A binder at this site on a cell entry (Mce) related family protein from Streptomycetaceae faces mixed chemistry. Prolines and leucines offer nonpolar surface, but they lie among aspartates, arginines and glycine-containing loops, whose polar groups are costly to bury without a partner.

The target sequence is: MNANPFNLRVIEEFRANGGAVGGEFAGTPLLLLTTRGARSGELRTTPLVYLPDADGRPHVFALNGGAPVAPAWYHNLRAHPESLRVELGGDAFPARAVEVTDPAEYEELWRRQTAAEPKFAAFRERAGRAIPVVRLERRG

The starting nanobody is: QLQLVESGGGLVQAGGSMRLSCAASGTPLNYVIGWHRQAPGKQRELVAKIVHDYAEYDDSVKGRFTISRDNTKNTVYLQMNSLKVEDTAVYYCAAKSVGRRKPDYWGQGTQVTVSS

Modelled complex:
């Protein structure tokens, strides 16, 4: 359930423009992640900043803006891993989640994300918890 | 459907420079964008690719070629410096969707000829 008016506008703009969203997100790689609510079972769509690897596979950081608890989409993803859908550009596909556990890969992804968006370093520090990094792969 | 149109090819002296452009009909942001080339009698080969903040190059062009992009113009560039006769080829722009092994979309190609 996407009750946040800001998210709803971003989602509408994303879908209308083949994944392009202007304003504060101009030039920022965004995807839409649809998860099934852990308790409700209802589908929720969340726009997320992503970092692609060399093969274009998107990675998302469970930062929740630096909050001390993980975002709902991460909990939903863990509860219903077979119900994931990604919209990326004008493409839409069912996805599977692979949590990045290799320490070298994890820290390299953080280095790259922080270089692209310096505020991620402050968010990571403020969160005070290990931040899951999830690779979203096309299923099928 | 993404359409790709290359431009900027032509004849250049060895040691010279040339910039190729690949104009996309929509945002290429969600694609791995590659420049490929095919020299006479050879197989088509990936020369450079770019995705978001990351570019990779074939060893034969490292230090001489630079791939870049302007997302506001939906355009990817290949700056080719210190050109050699062996760089002579038809150059193709290609876009590969996430999770695919081969490019989904190809441009028509532009000829680059390097004369000694």
């Amino acid at each position: 359930m996407n009750a946040n008016p800001f998210n709803l506008r971003v989602i509408e703009e994303f879908r209308a423009n083949g994944g392009a969203v202007g304003g504060e997100f101009a030039g920022t790689p965004l995807l839409l992640l649809t998860t099934r609510g852990a308790r409700s079972g209802e589908l929720r769509t969340t726009p997320l900043v992503y970092l692609p690897d060399a093969d274009g596979r998107p990675h998302v950081f469970a930062l929740n803006g630096g909050a001390p608890v993980a975002p709902a989409w991460y909990h939903n993803l863990r509860a219903h891993p077979e119900s994931l859908r990604v919209e990326l550009g004008g493409d839409a596909f069912p996805a599977r989640a692979v949590e990045v556990t290799d320490p070298a890969e994890y820290e390299e992804l953080w280095r790259r994300q922080t270089a692209a968006e310096p505020k991620f370093a402050a968010f990571r520090e403020r969160a005070g918890r290990a931040i899951p990094v999830v690779r979203l792969e096309r299923r099928g | 459907q993404l359409q790709l149109v290359e431009s900027g090819g032509g004849l250049v002296q060895a040691g010279g420079s040339m910039r190729l452009s690949c104009a996309a009909s929509g945002t290429p942001l969600n694609y791995v964008i590659g420049w490929h080339r095919q020299a006479p009698g050879k197989q088509r080969e990936l020369v450079a690719k770019i995705v978001h903040d990351y570019a990779e190059y074939d060893d034969s062009v490292k230090g001489r070629f630079t791939i870049s992009r302007d997302n506001t113009k939906n355009t990817v560039y290949l700056q080719m410096n210190s050109l050699k006769v062996e760089d002579t080829a038809v150059y193709y722009c290609a876009a590969k969707s996430v999770g695919r092994r081969k490019p989904d979309y190809w441009g028509q190609g532009t000829q680059v000829t390097v004369s000694s």

All structures and outcomes here are computed, not measured. Numbering runs sequentially along each chain and follows no antibody scheme.

T27H+V32N changes CDR1, where Thr27 grazes target Gly18 and Val32 rests on target Asp55. Predicted engagement of the target wanes. The mutant has no reliable pose, so contacts cannot explain the loss, and the starting design remains the running best.

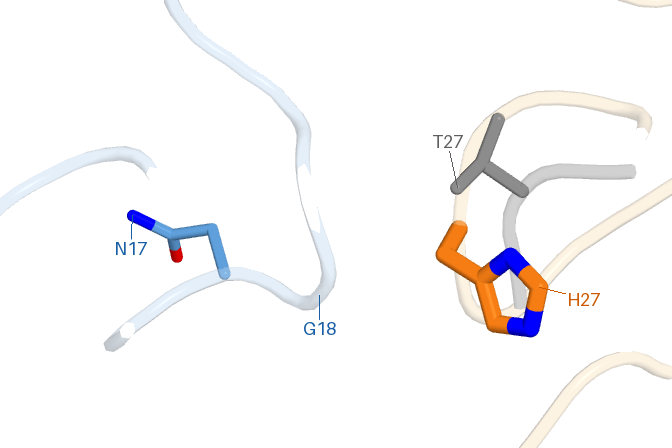
T27H is shown near target Asn17 and Gly18, with the old side chain gray, the new one orange and target residues blue. These views use one predicted model apiece and draw its polar contacts as dashes; the discussion ignores those that don't recur across predictions.

H52Q+Y54L changes CDR2, where His52 lies against target Pro29 and Pro52, and Tyr54 against target Ala54. Relative to the running best, the pair greatly strengthens the modelled association and is carried forward. Gln52 keeps target Pro52, while Leu54 covers target Asp53, Ala54 and Arg112. Elsewhere, binder Leu29, Lys96 and Val98 gain contacts, though Asn30 and Val98 also give some up. The new side chains may let the loops seat better, but neither can be credited alone.

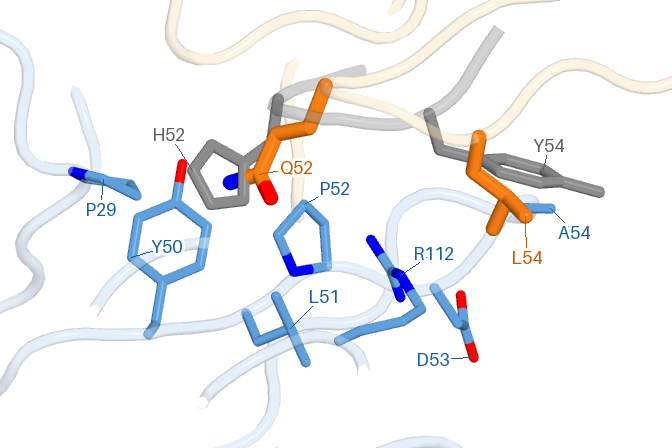
H52Q+Y54L is shown with target Pro29, Pro52, Asp53, Ala54 and Arg112.

V98S+R100Y changes CDR3. Val98 nestles among target Tyr50, Pro52, Pro58 and Leu88, and Arg100 forms a salt bridge with target Asp91. Due to these changes, the predicted interaction is severely undermined. Ser98 hydrogen-bonds to the backbone of target Gly56 and Tyr100 leans on target Arg138, while binder Gly99 loses its backbone bonds. The new contacts probably cannot replace nonpolar packing and a charge pair.

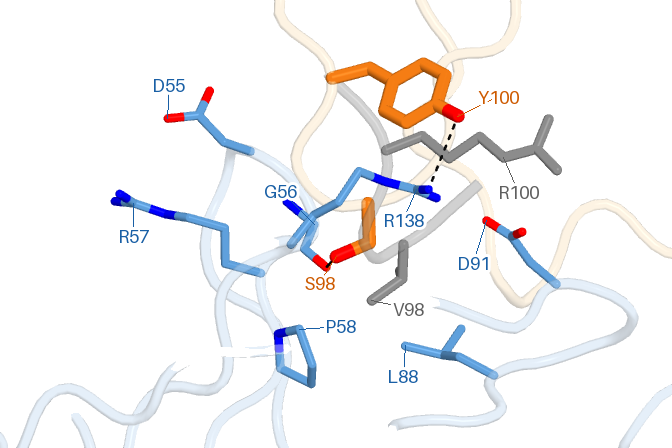
V98S+R100Y is shown with target Gly56, Pro58, Leu88, Asp91 and Arg138.

L29T+G99D replaces CDR1 Leu29, which touches target Gly27 and Pro29, and CDR3 Gly99, whose backbone hydrogen-bonds to target Gly56 and Arg138. The computed verdict is sharply reduced binding. Thr29 makes no lasting contact, and Asp99 meets target Arg57 and Arg138 in a shifted pose that lacks binder Arg100's salt bridge. Shortening one side chain while adding another may unseat the loops.

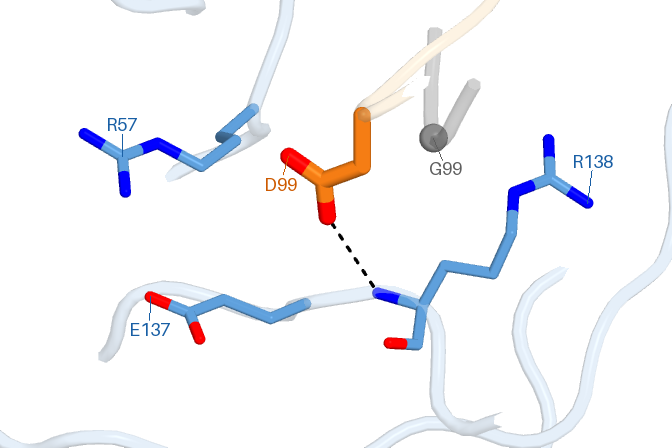
G99D is shown with target Arg57, Glu137 and Arg138, the old binder overlaid on the new pose.

Q52F+G99Q alters Gln52, which sits on target Pro52, and the backbone-bonded Gly99. Predicted affinity is much diminished versus the running best. No dependable pose emerges, so crowding by the larger side chains is only a guess.

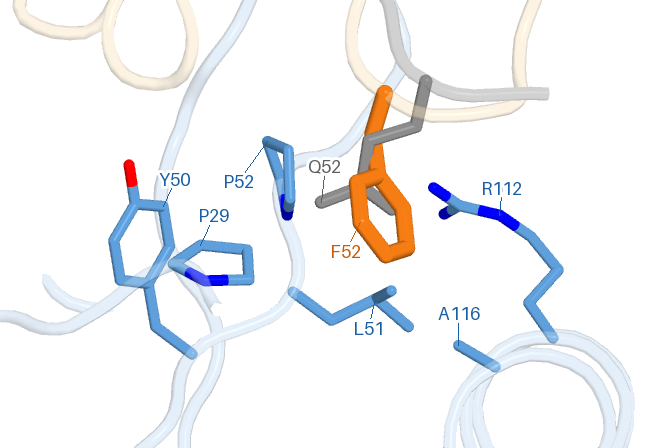
Q52F is shown with target Pro29, Tyr50, Pro52 and Arg112.

E56A+G99F trims CDR2 Glu56, which touches target Ala54, and puts a ring on Gly99 beside target Gly56 and Arg138. The models suggest this may render the binder far less potent at binding. They cannot place the mutant with confidence; possibly phenylalanine blocks the close backbone approach that glycine allows.

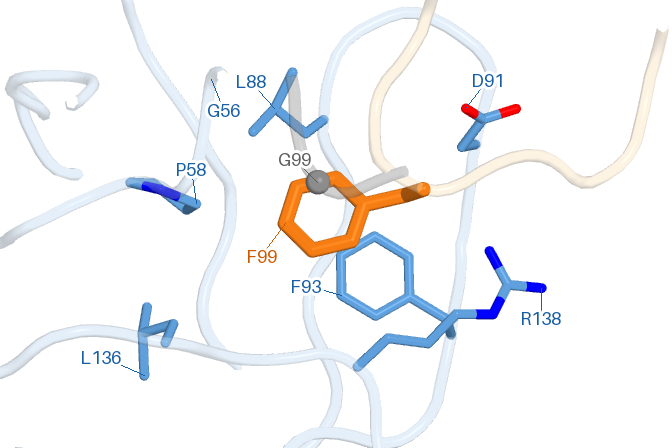
G99F is shown with target Gly56, Pro58, Phe93 and Arg138.

P28I+R101D replaces CDR1 Pro28, which has no stable target contact, and CDR3 Arg101, which hydrogen-bonds to the backbone of target Arg138 and Gly140. Predicted engagement intensifies, and this mutant becomes the running best. Neither new residue holds a contact, but binder Val51 now reaches target Ala54, and binder Asp53 lies against target Arg112. The benefit may be indirect, since contacts at the changed positions do not explain it.

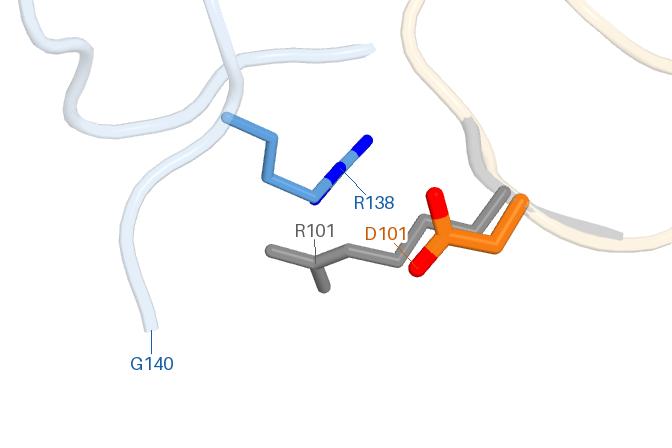
R101D is shown with target Arg138 and Gly140.

V32G+L54V+G99H spans all three CDRs. Val32 brushes the target's Ala54–Gly56 loop, Leu54 covers target Asp53, Ala54 and Arg112, and Gly99 supplies its backbone bonds. Relative to the running best, the modelled association weakens greatly. Gly32 has no steady partner, Val54 loses target Asp53, and His99 only skims target Arg138. Thinner packing and lost hydrogen bonds probably both contribute.

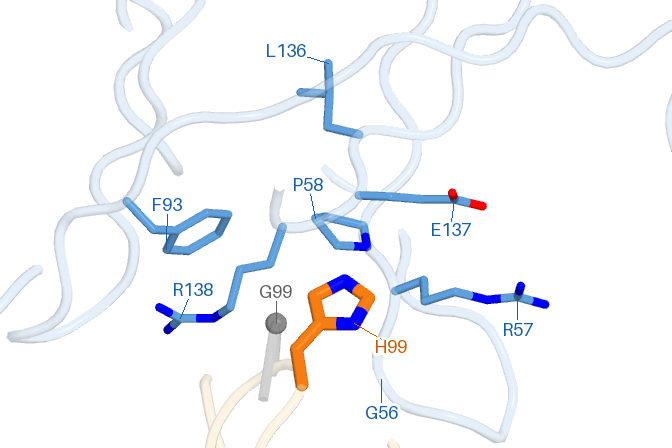
G99H is shown with target Gly56, Pro58, Phe93 and Arg138.

Q52F+D53Y puts aromatic rings into CDR2, where Gln52 touches target Pro52 and binder Asp53 forms a salt bridge with target Arg112. Due to the pair, the computed interaction is badly undermined. Phe52 contacts target Pro29 and Pro52, and Tyr53 contacts target Ala116. That packing seemingly fails to repay the loss of the salt bridge and of Gly99's bond to target Arg138.

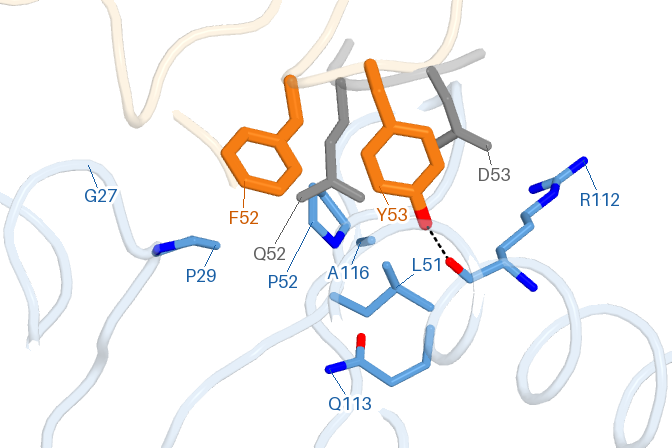
Q52F+D53Y is shown with target Pro29, Pro52, Arg112 and Ala116.

N30L+V98I+G99Q replaces CDR1 Asn30, which hydrogen-bonds to target Tyr50 and touches target Leu88, along with Val98 on the same nonpolar patch and the backbone-bonded Gly99. The predicted verdict is greatly reduced binding. Without a trustworthy pose the cause stays open, although leucine cannot reproduce asparagine's side-chain hydrogen bonding.

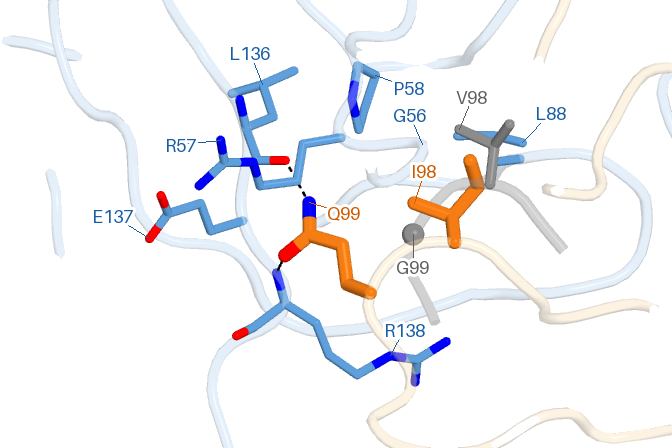
V98I+G99Q is shown with target Gly56, Pro58, Leu88 and Arg138.

V32I+D53S enlarges Val32, at the fringe of the target's Ala54–Gly56 loop, and removes the binder's charge partner for target Arg112. Computed affinity is diminished versus the running best. Ile32 settles on target Gly56, but Ser53 holds no contact and binder Val51 leaves target Ala54. The missing salt bridge is a likely cause, as with D53Y.

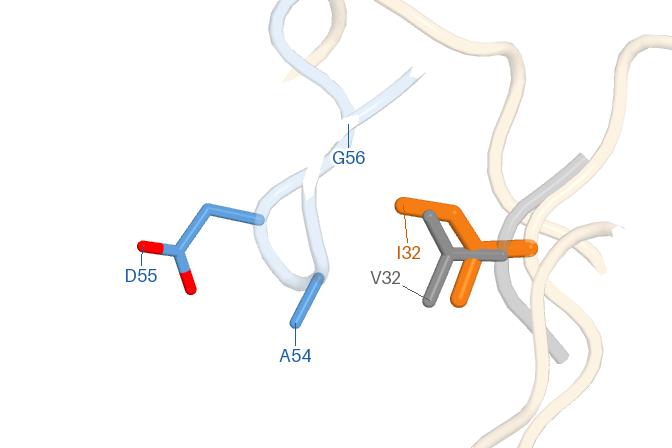
V32I is shown with target Ala54, Asp55 and Gly56.

K96R+S97L+D101R changes CDR3, where Lys96 hydrogen-bonds to the backbone of target Asp55, while Ser97 and Asp101 lack steady partners. By prediction, it may render the binder more potent at binding, and it becomes the running best. Arg96 keeps the hydrogen bond, Leu97 lies across target Leu88, Gly89 and Asp91, and Arg101 regains the backbone of target Arg138 and Gly140. Extra burial by leucine plausibly helps, though its share is not isolated.

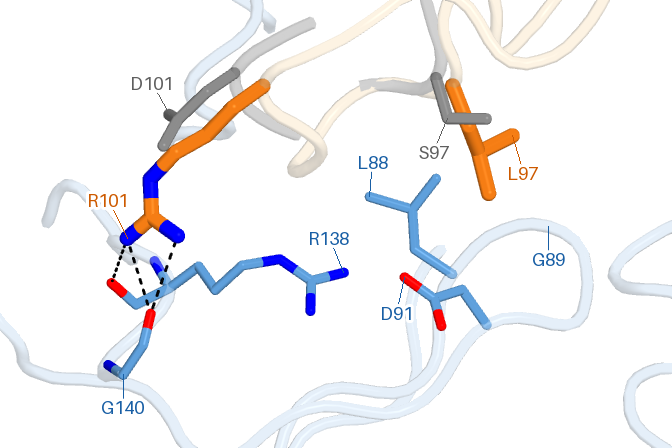
S97L+D101R is shown with target Leu88, Gly89, Asp91, Arg138 and Gly140.

L97D+R101S replaces that leucine on target Leu88, Gly89 and Asp91, and the arginine bonded to the target's C-terminal backbone. Modelled engagement wanes steeply. Asp97 hardly reaches target Gly90 and Asp91, Ser101 has no lasting contact, and binder Asn30 and Val98 lose packing. Because an earlier running best did without Arg101, the likelier cause is trading leucine for a carboxylate near target Asp91.

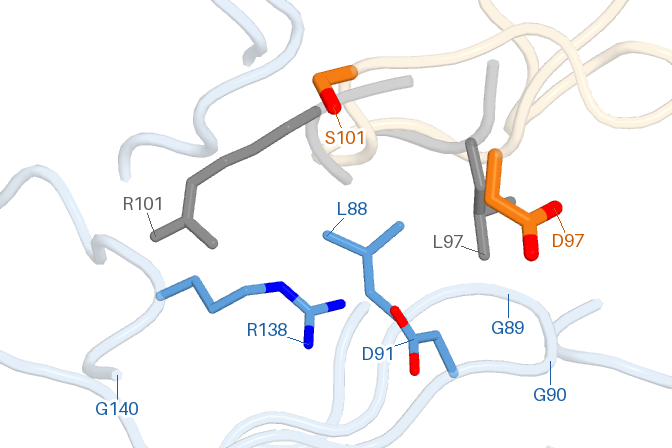
L97D+R101S is shown with target Leu88, Gly90, Asp91 and Arg138.

V32Y+G99S enlarges Val32, which just grazes target Gly56, and Gly99, bonded to target Gly56 and Arg138. Relative to the running best, the predicted association weakens. Tyr32 hydrogen-bonds along the target backbone from Asp53 to Gly56. Ser99 bonds to target Asp91 and Arg138 and touches target Phe93, but loses the bond to Gly56. Binder Lys49 also loses its salt bridge with target Asp55, and binder Val51 and Glu56 leave target Ala54, so the new contacts may displace more useful ones.

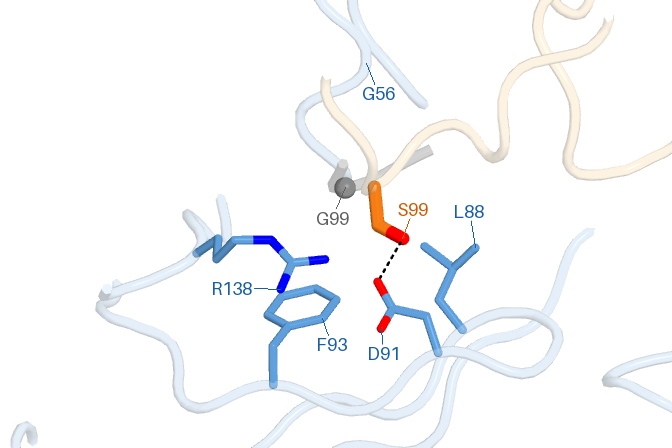
G99S is shown with target Gly56, Asp91, Phe93 and Arg138.

N30F+V51R+R100K changes Asn30, on target Tyr50 and Leu88; CDR2 Val51, on target Pro52 and Ala54; and Arg100, paired with target Asp91. Due to these changes, the modelled interaction is heavily undermined. In a different pose, Phe30 covers target Tyr50, Pro52, Gly56 and Leu88, Arg51 pairs with target Glu117, and Lys100 merely brushes target Arg112. The bulkier residues at 30 and 51 may not fit the former arrangement.

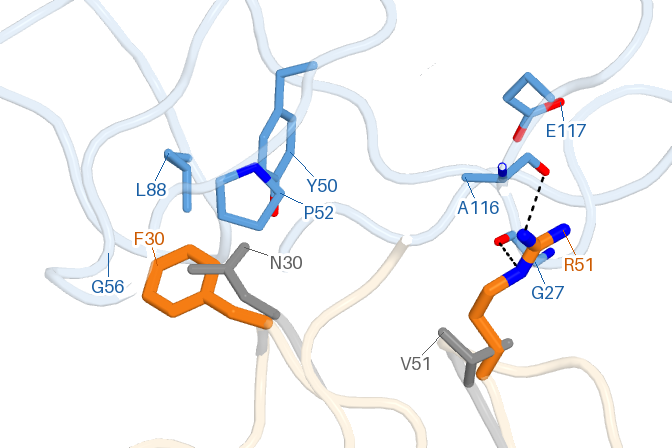
N30F+V51R is shown with target Tyr50, Pro52, Leu88 and Glu117, the old binder overlaid on the new pose.

N30F+V51M again replaces Asn30, bonded to target Tyr50, and Val51, on target Pro52 and Ala54, this time adding no charge. The computed verdict is far weaker binding. No convincing pose is found, though the result fits the idea that room is limited at one or both positions.

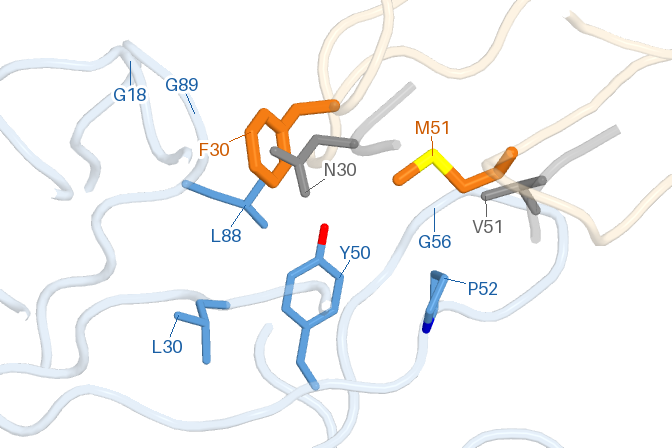
N30F+V51M is shown with target Tyr50, Pro52, Gly56 and Leu88.

The best design overall carries P28I+H52Q+Y54L+K96R+S97L, with position 101 back at arginine. It is predicted to bind far better than the start, and its interface is modelled with confidence.

Its sequence is: QLQLVESGGGLVQAGGSMRLSCAASGTILNYVIGWHRQAPGKQRELVAKIVQDLAEYDDSVKGRFTISRDNTKNTVYLQMNSLKVEDTAVYYCAARLVGRRKPDYWGQGTQVTVSS

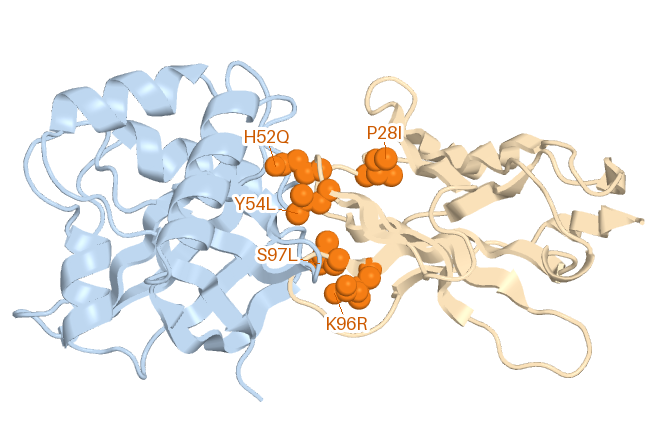
The final complex is shown with the target pale blue, the binder pale orange and side chains that differ from the start as orange spheres.

The predictions favor aliphatic packing surrounded by matched polar groups. In CDR3, that means Leu97 against the target's Leu88–Asp91 stretch, Val98 among target Tyr50, Pro52, Pro58 and Leu88, and Gly99 bringing its backbone to target Gly56 and Arg138. In the other CDRs, they favor Leu29 by target Pro29, Asn30 bonded to target Tyr50, Val51 and Gln52 on target Pro52, and Leu54 between target Ala54 and Arg112. Binder Lys49, Asp53 and Arg100 pair with target Asp55, Arg112 and Asp91, respectively. Binder Arg96 and Arg101 bond to the target backbone, although position 101 also accepts aspartate.

The same predictions disfavor small polar replacements for binder Leu29, Leu97 or Val98, bulk at 30 and 51, phenylalanine at 52, loss of the acid at 53, and every side chain tried at 99. Each mutant combines several changes, so these preferences for individual positions remain inferences.